The target is a PilZ domain-containing protein from Desulfarculaceae.

Target sequence: MGPERRAQIRDDADFAMELLVREAVSGKPLSTPCPAQVVNISRRGCCLALRRLDCGGFHLHRCLQSPQDYLLEFNLPLPGGGARLVTAELRWLNREPDDQDMPFRAGLALVKHPRP

Starting minibinder sequence: MSKYQKLLKKAFEKVGLKFKESYSFSDAIDLLHEKTGKDLDEIFFHVLALKKTAKEEDLKKLAKFLAQ

Nothing here rests on binding measurements: every structure and every outcome is a prediction.

## Mutant 1: E42Y

The replacement E42Y ranks worse than the starting design, our first reference. E42, on the binder's third helix, forms a salt bridge with R95 on a strand of the target. Tyrosine has no charge to offer that arginine, and the mutant cannot be placed reliably on the target, which suggests that the ion pair matters. We keep E42.

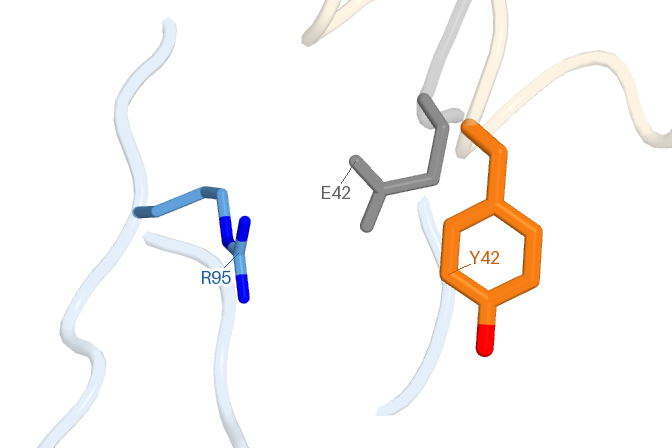
E42Y beside target R95, with the old side chain in gray, the new one in orange and target residues in blue. Throughout, dashed lines are the polar contacts of just the one model drawn; a bond that most other predictions lack is treated as absent in the text.

## Mutant 2: F44N

F44N is disfavored by the calculation. Binder F44, also on helix 3, rests against target L53, H61, L64 and L93, a largely nonpolar patch. With asparagine, the binder's position becomes uncertain. An amide is probably a poor partner for these leucines, since it would shed water with little in return, and the reference stands.

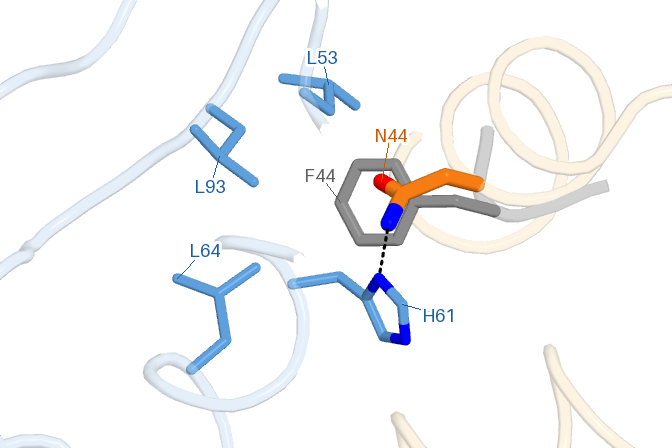
F44N among target L53, H61, L64 and L93.

## Mutant 3: D30E

With D30E the ranking is essentially unchanged. D30, on binder helix 2, pairs with R62 on a target helix. Glutamate preserves that salt bridge and also touches target H61, to no evident benefit. The site seems to tolerate either length of acid, and D30 stays.

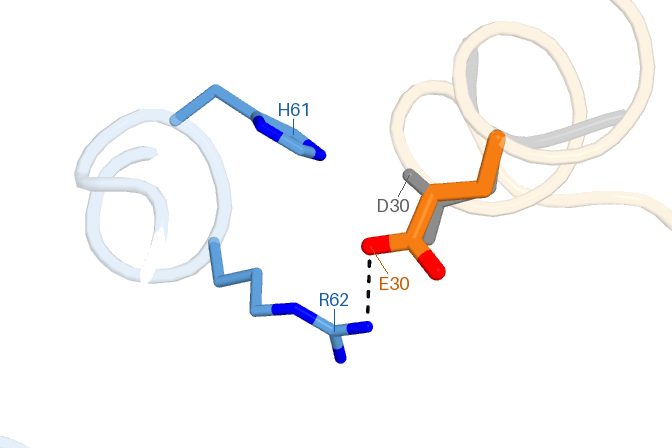
D30E with target H61 and R62.

## Mutant 4: D30S

The D30S mutant is predicted to bind worse. Serine is short and neutral, so it cannot reproduce the salt bridge to target R62, and no dependable binding mode emerges. Set beside the glutamate result, this points to negative charge as the useful feature at position 30. The replacement is dropped.

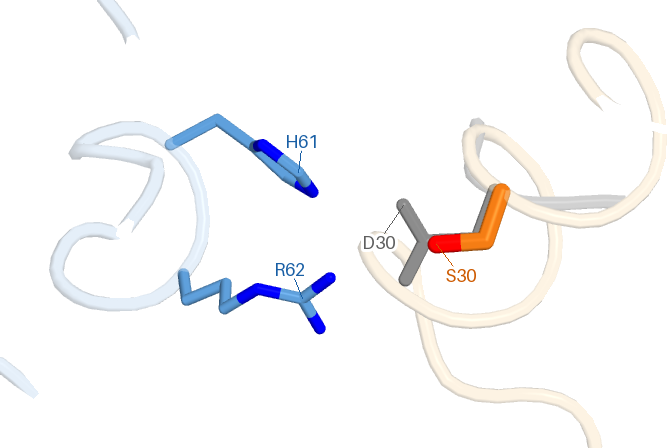
D30S near target H61 and R62, with the mutant superposed on the reference pose.

## Mutant 5: S24T

S24T ranks about level with the reference. This binder loop residue makes no persistent contact with the target as either serine or threonine. The hydroxyl is conserved and the added methyl apparently finds nothing to do, so we retain serine.

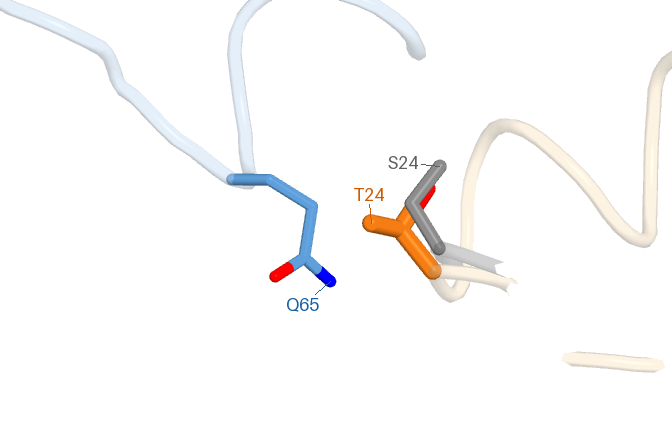
S24T shown with target Q65.

## Mutant 6: S26Q and I29H

Together, S26Q and I29H are expected to give a weaker binder. Both lie on binder helix 2, where S26 just grazes target H61, R62 and Q65, and I29 leans against H61. The mutant has no well-defined placement. Glutamine may crowd a close approach, or histidine may be a poor substitute for the nonpolar isoleucine; we cannot separate the two, and neither is kept.

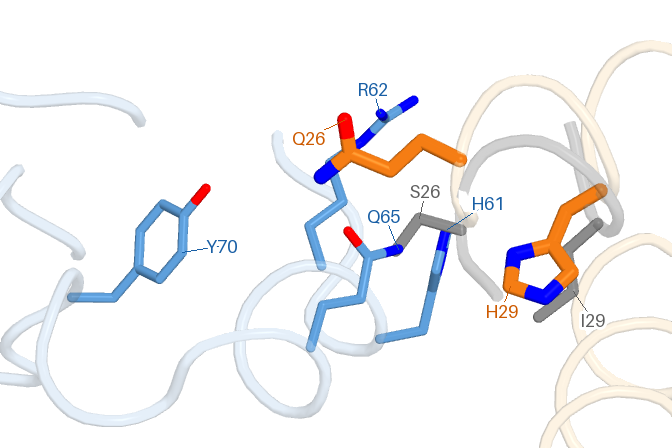
S26Q and I29H with target H61, R62, Q65 and Y70.

## Mutant 7: L40M and L48Y

The calculation favors the pair L40M and L48Y. At binder position 40, methionine maintains the contact that leucine made with H59 in a target loop. Farther along helix 3, L48 had no lasting partner, whereas Y48 reaches target L64. Laying an aromatic ring against that leucine plausibly extends the nonpolar interface, although the flexible methionine may contribute too. Both replacements enter the new reference.

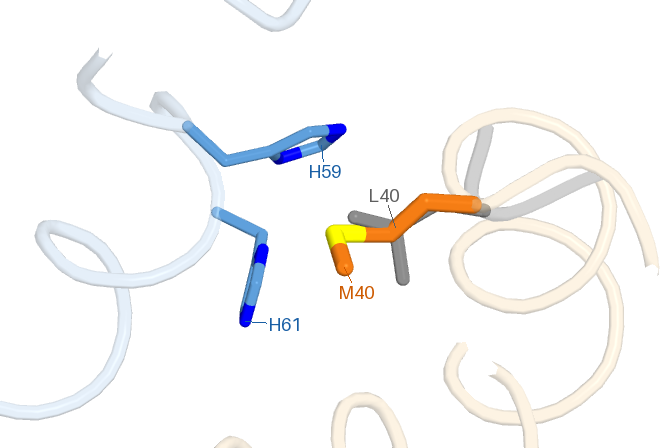
L40M next to target H59 and H61.

## Mutant 8: F45Y

F45Y ranks below the new reference. F45, on binder helix 3, nestles among target L53, N94, R95 and F104; tyrosine retains only the contact with R95.

The neighbors adjust as well. Binder D41 and Y48 gain hydrogen bonds to the backbone of target D54 and L93, respectively, while binder F25 trades target Q65 for L64, and F44 loses L64. The likely problem is that the hydroxyl keeps the ring from seating against L53 and F104, a loss the new bonds do not repay. F45 stays.

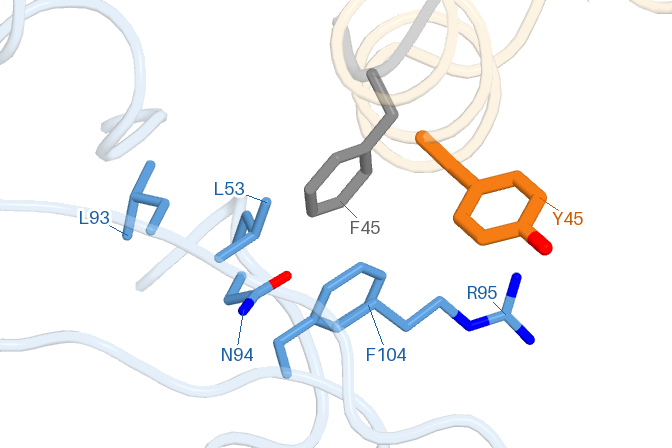
F45Y among target L53, L93, N94, R95 and F104.

## Mutant 9: F45D

A weaker binder is also predicted for F45D. Aspartate touches target R95 and forms a salt bridge with it, but gives up L53, N94 and F104. Binder E42 meanwhile loses its own bridge to R95, so one ion pair merely displaces another. As with tyrosine, binder F25 moves from target Q65 to L64, F44 loses L64, and D41 bonds to the backbone of target D54. Both mutants argue for a nonpolar ring at position 45, and the reference is unchanged.

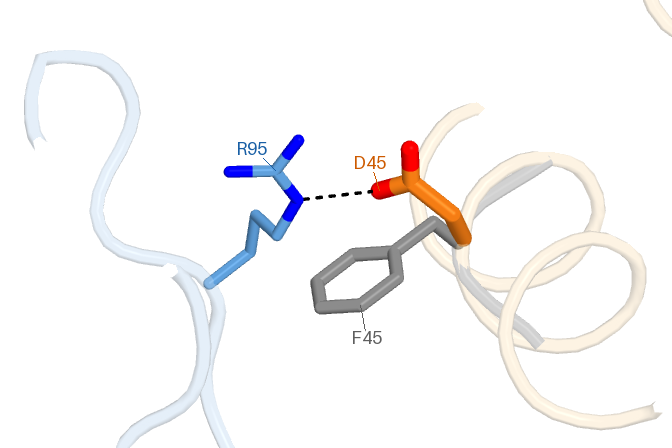
F45D beside target R95, with the reference binder superposed on the new pose.

## Mutant 10: F25L and D30S

Combining F25L with D30S ranks far worse. In the reference, these helix 2 residues address the target's helical surface, F25 lying against Q65 and D30 pairing with R62. The mutant's binding mode is unresolved. D30S was already unfavorable alone in the starting design; shrinking the ring to leucine may add to the cost, but that is not isolated here. We discard both.

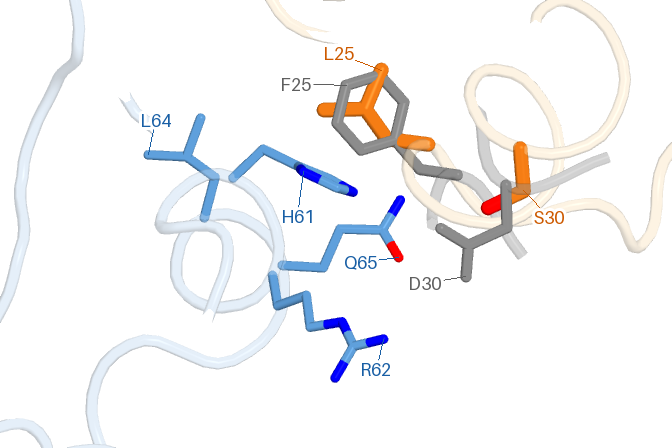
F25L and D30S with target H61, R62, L64 and Q65.

## Mutant 11: D39Y and F44Q

D39Y with F44Q is strongly disfavored. D39, in the binder loop before helix 3, makes a salt bridge to target R52 that tyrosine cannot supply. Glutamine at 44 again brings an amide to the patch of target L53, H61, L64 and L93. Either could explain why the calculation fails to settle on a complex, and neither is adopted.

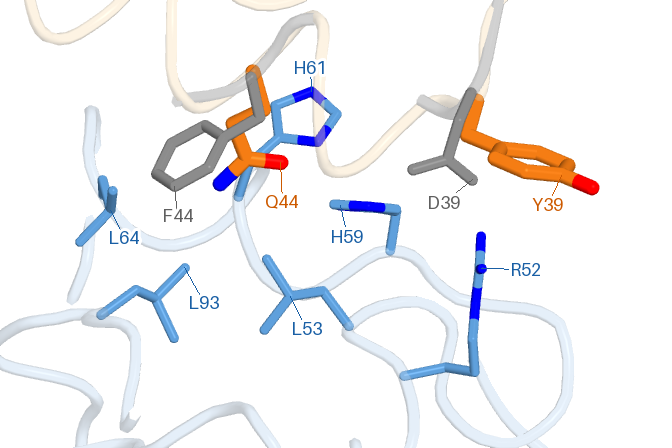
D39Y and F44Q with target R52, L53, H59, H61, L64 and L93, the mutant superposed on the reference pose.

## Mutant 12: F25M and M40K

The mutant carrying F25M and M40K is predicted to bind much worse. Binder F25 had rested against target Q65 and M40 against target H59, and the new complex is too uncertain to assign contacts. Methionine lacks the flat face of phenylalanine, while lysine brings positive charge toward a surface that already carries target R52. Both are plausible costs, and the reference stands.

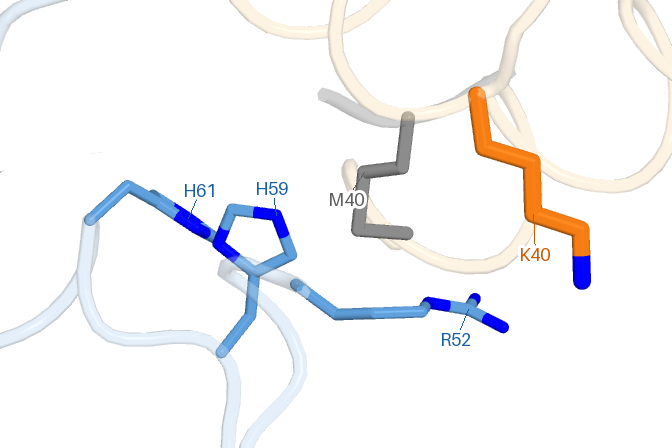
M40K near target R52, H59 and H61.

## Mutant 13: F44T

F44T ranks far better. Threonine keeps the contacts with target L53 and H61 and relinquishes L64 and L93. Other binder residues cover those leucines: F25 now reaches L64, and Y48 adds L93.

My reading is that a compact side chain lets the surrounding rings settle onto the target. Threonine also offers a methyl group for packing, which the amides lack, though those were tried in different backgrounds. This mutant becomes the reference.

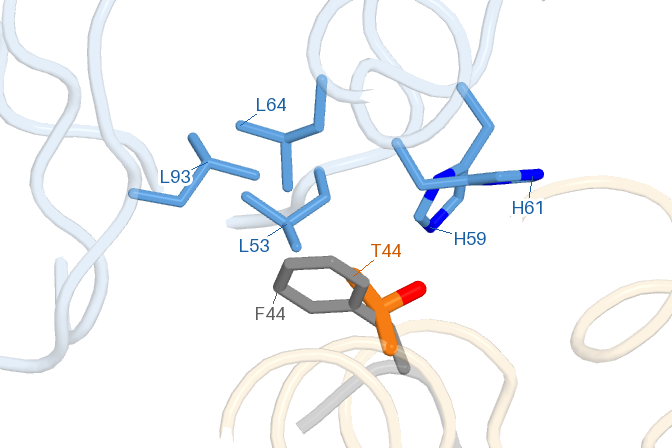
F44T among target L53, H59, H61, L64 and L93.

## Mutant 14: D39L

For D39L, the calculation predicts much weaker binding. The binder loop loses its salt bridge to target R52, and leucine touches target H113 instead. The binder shifts on the target, and the backbone hydrogen bond from binder S26 to target Q65 disappears. This single replacement suggests that the acid helps set the binder's orientation, so D39 is retained.

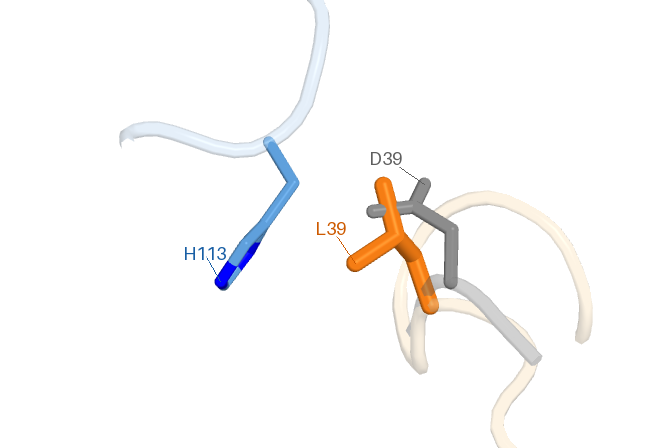
D39L beside target H113, with the reference binder superposed on the new pose.

## Mutant 15: F45D and Y48E

F45D plus Y48E falls far below the reference in the ranking. Binder F45 now contacts target L53, L93, N94, R95 and F104, while Y48 covers L64 and L93. With acids in place of both rings, no convincing complex is found. Burying carboxylates against so much nonpolar surface should be costly, in line with F45D alone, although the share due to Y48E is unknown. Both rings stay.

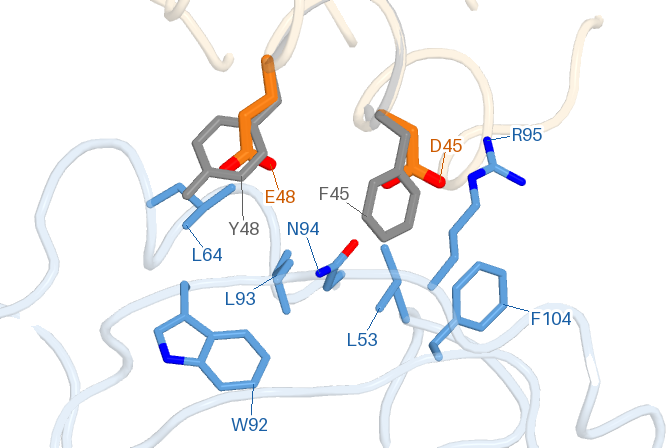
F45D and Y48E with target L53, L64, W92, L93, N94, R95 and F104, the mutant superposed on the reference pose.

## Mutant 16: M40N and T44I

We expect a much weaker binder from M40N with T44I. Binder M40 had contacted target H59, and T44 had met L53 and H61; the mutant cannot be positioned with any certainty. Asparagine is shorter and more polar than methionine, and isoleucine is bulkier than threonine and lacks its hydroxyl. The pairing leaves open whether isoleucine alone would be tolerated, and neither is carried forward.

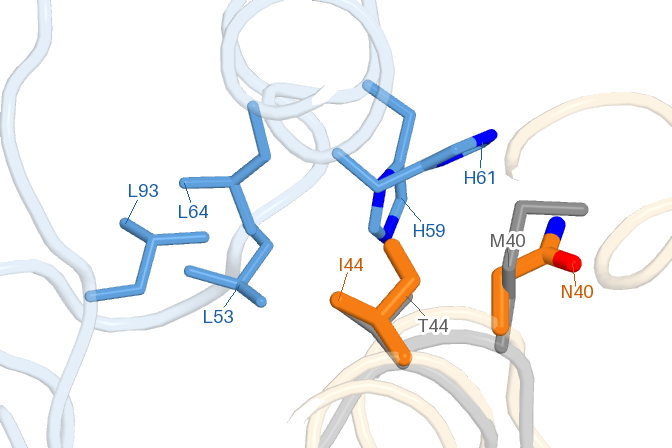
M40N and T44I with target L53, H59, H61, L64 and L93, the mutant superposed on the reference pose.

## Mutant 17: S26L

The calculation strongly disfavors S26L. Binder S26 hydrogen-bonds to target Q65 through its backbone, which leucine could in principle do too, so that contact does not itself explain why the predicted complex becomes unreliable. Perhaps helix 2 approaches too closely for a larger side chain, as would also fit the mutant containing S26Q. Serine stays.

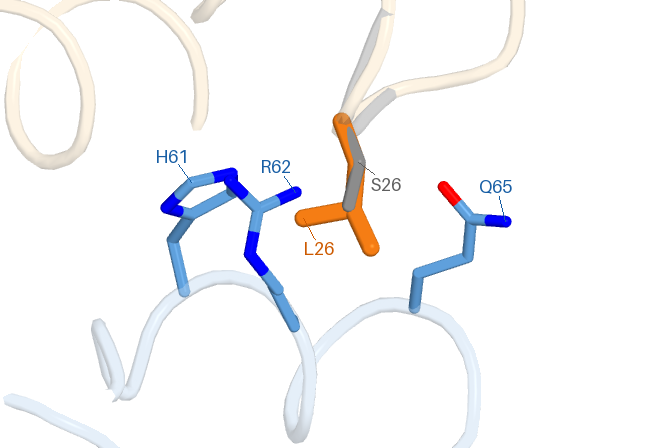
S26L near target H61, R62 and Q65, with the mutant superposed on the reference pose.

## Mutant 18: K51R

K51R is predicted to bind better. Lysine at this position on binder helix 3 has no regular target partner, whereas arginine hydrogen-bonds to the backbone of target L64. Binder S24 also comes into contact with target Q65. The charge is conserved, so the gain probably comes from the guanidinium's reach and its ability to donate to a backbone carbonyl. R51 is kept.

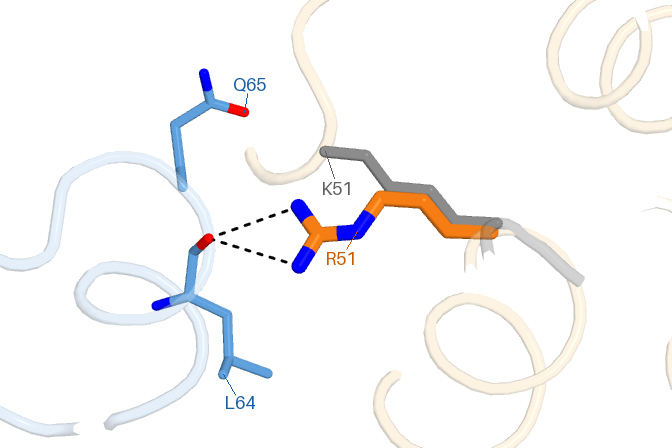
K51R with target L64 and Q65.

## The resulting design

Mutant 18 is the best overall. It carries L40M, F44T, L48Y and K51R, ranks far better than the starting design, and has a confidently predicted interface.

Final sequence: MSKYQKLLKKAFEKVGLKFKESYSFSDAIDLLHEKTGKDMDEITFHVYALRKTAKEEDLKKLAKFLAQ

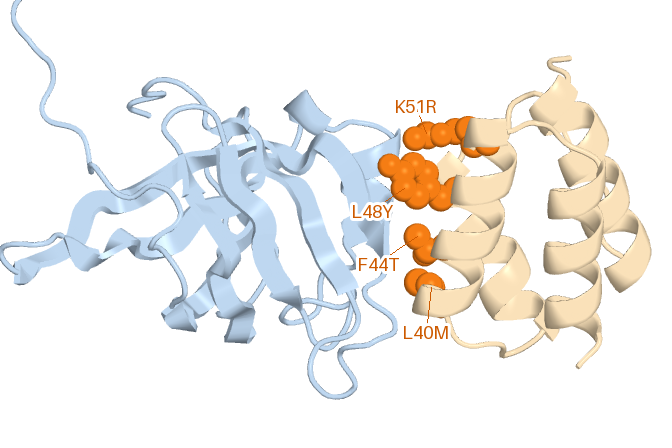
The whole final complex, with the target in pale blue, the binder in pale orange and the side chains that differ from the start as orange spheres.

## What this target wants

The predictions favor a nonpolar center built around binder helix 3. Position 45 prefers phenylalanine against target L53, L93, N94, R95 and F104. Beside it, a compact threonine at 44 appears to leave room for Y48 to cover target L64 and L93, and for F25 to reach L64 and Q65. Binder M40 and I29 supply nonpolar contact with the target's histidines, M40 with H59 and H61 and I29 with H61, though their individual contributions are untested.

Around that center, the calculation favors acids facing the target's arginines: aspartate or glutamate at 30 for R62, glutamate at 42 for R95, and aspartate at 39 near R52. In the final model the bridge to R52 comes from binder D41, which also hydrogen-bonds to target H59 and the L53 backbone but was never varied. At the edge, arginine is preferred at 51 for its bond to the target's L64 backbone.

The predictions argue against neutralizing the acids at 30, 39 and 42, enlarging S26, placing an amide at 44, or putting a hydroxyl or a charge at 45. In these models, a new polar bond does not compensate for unseating the central phenylalanine.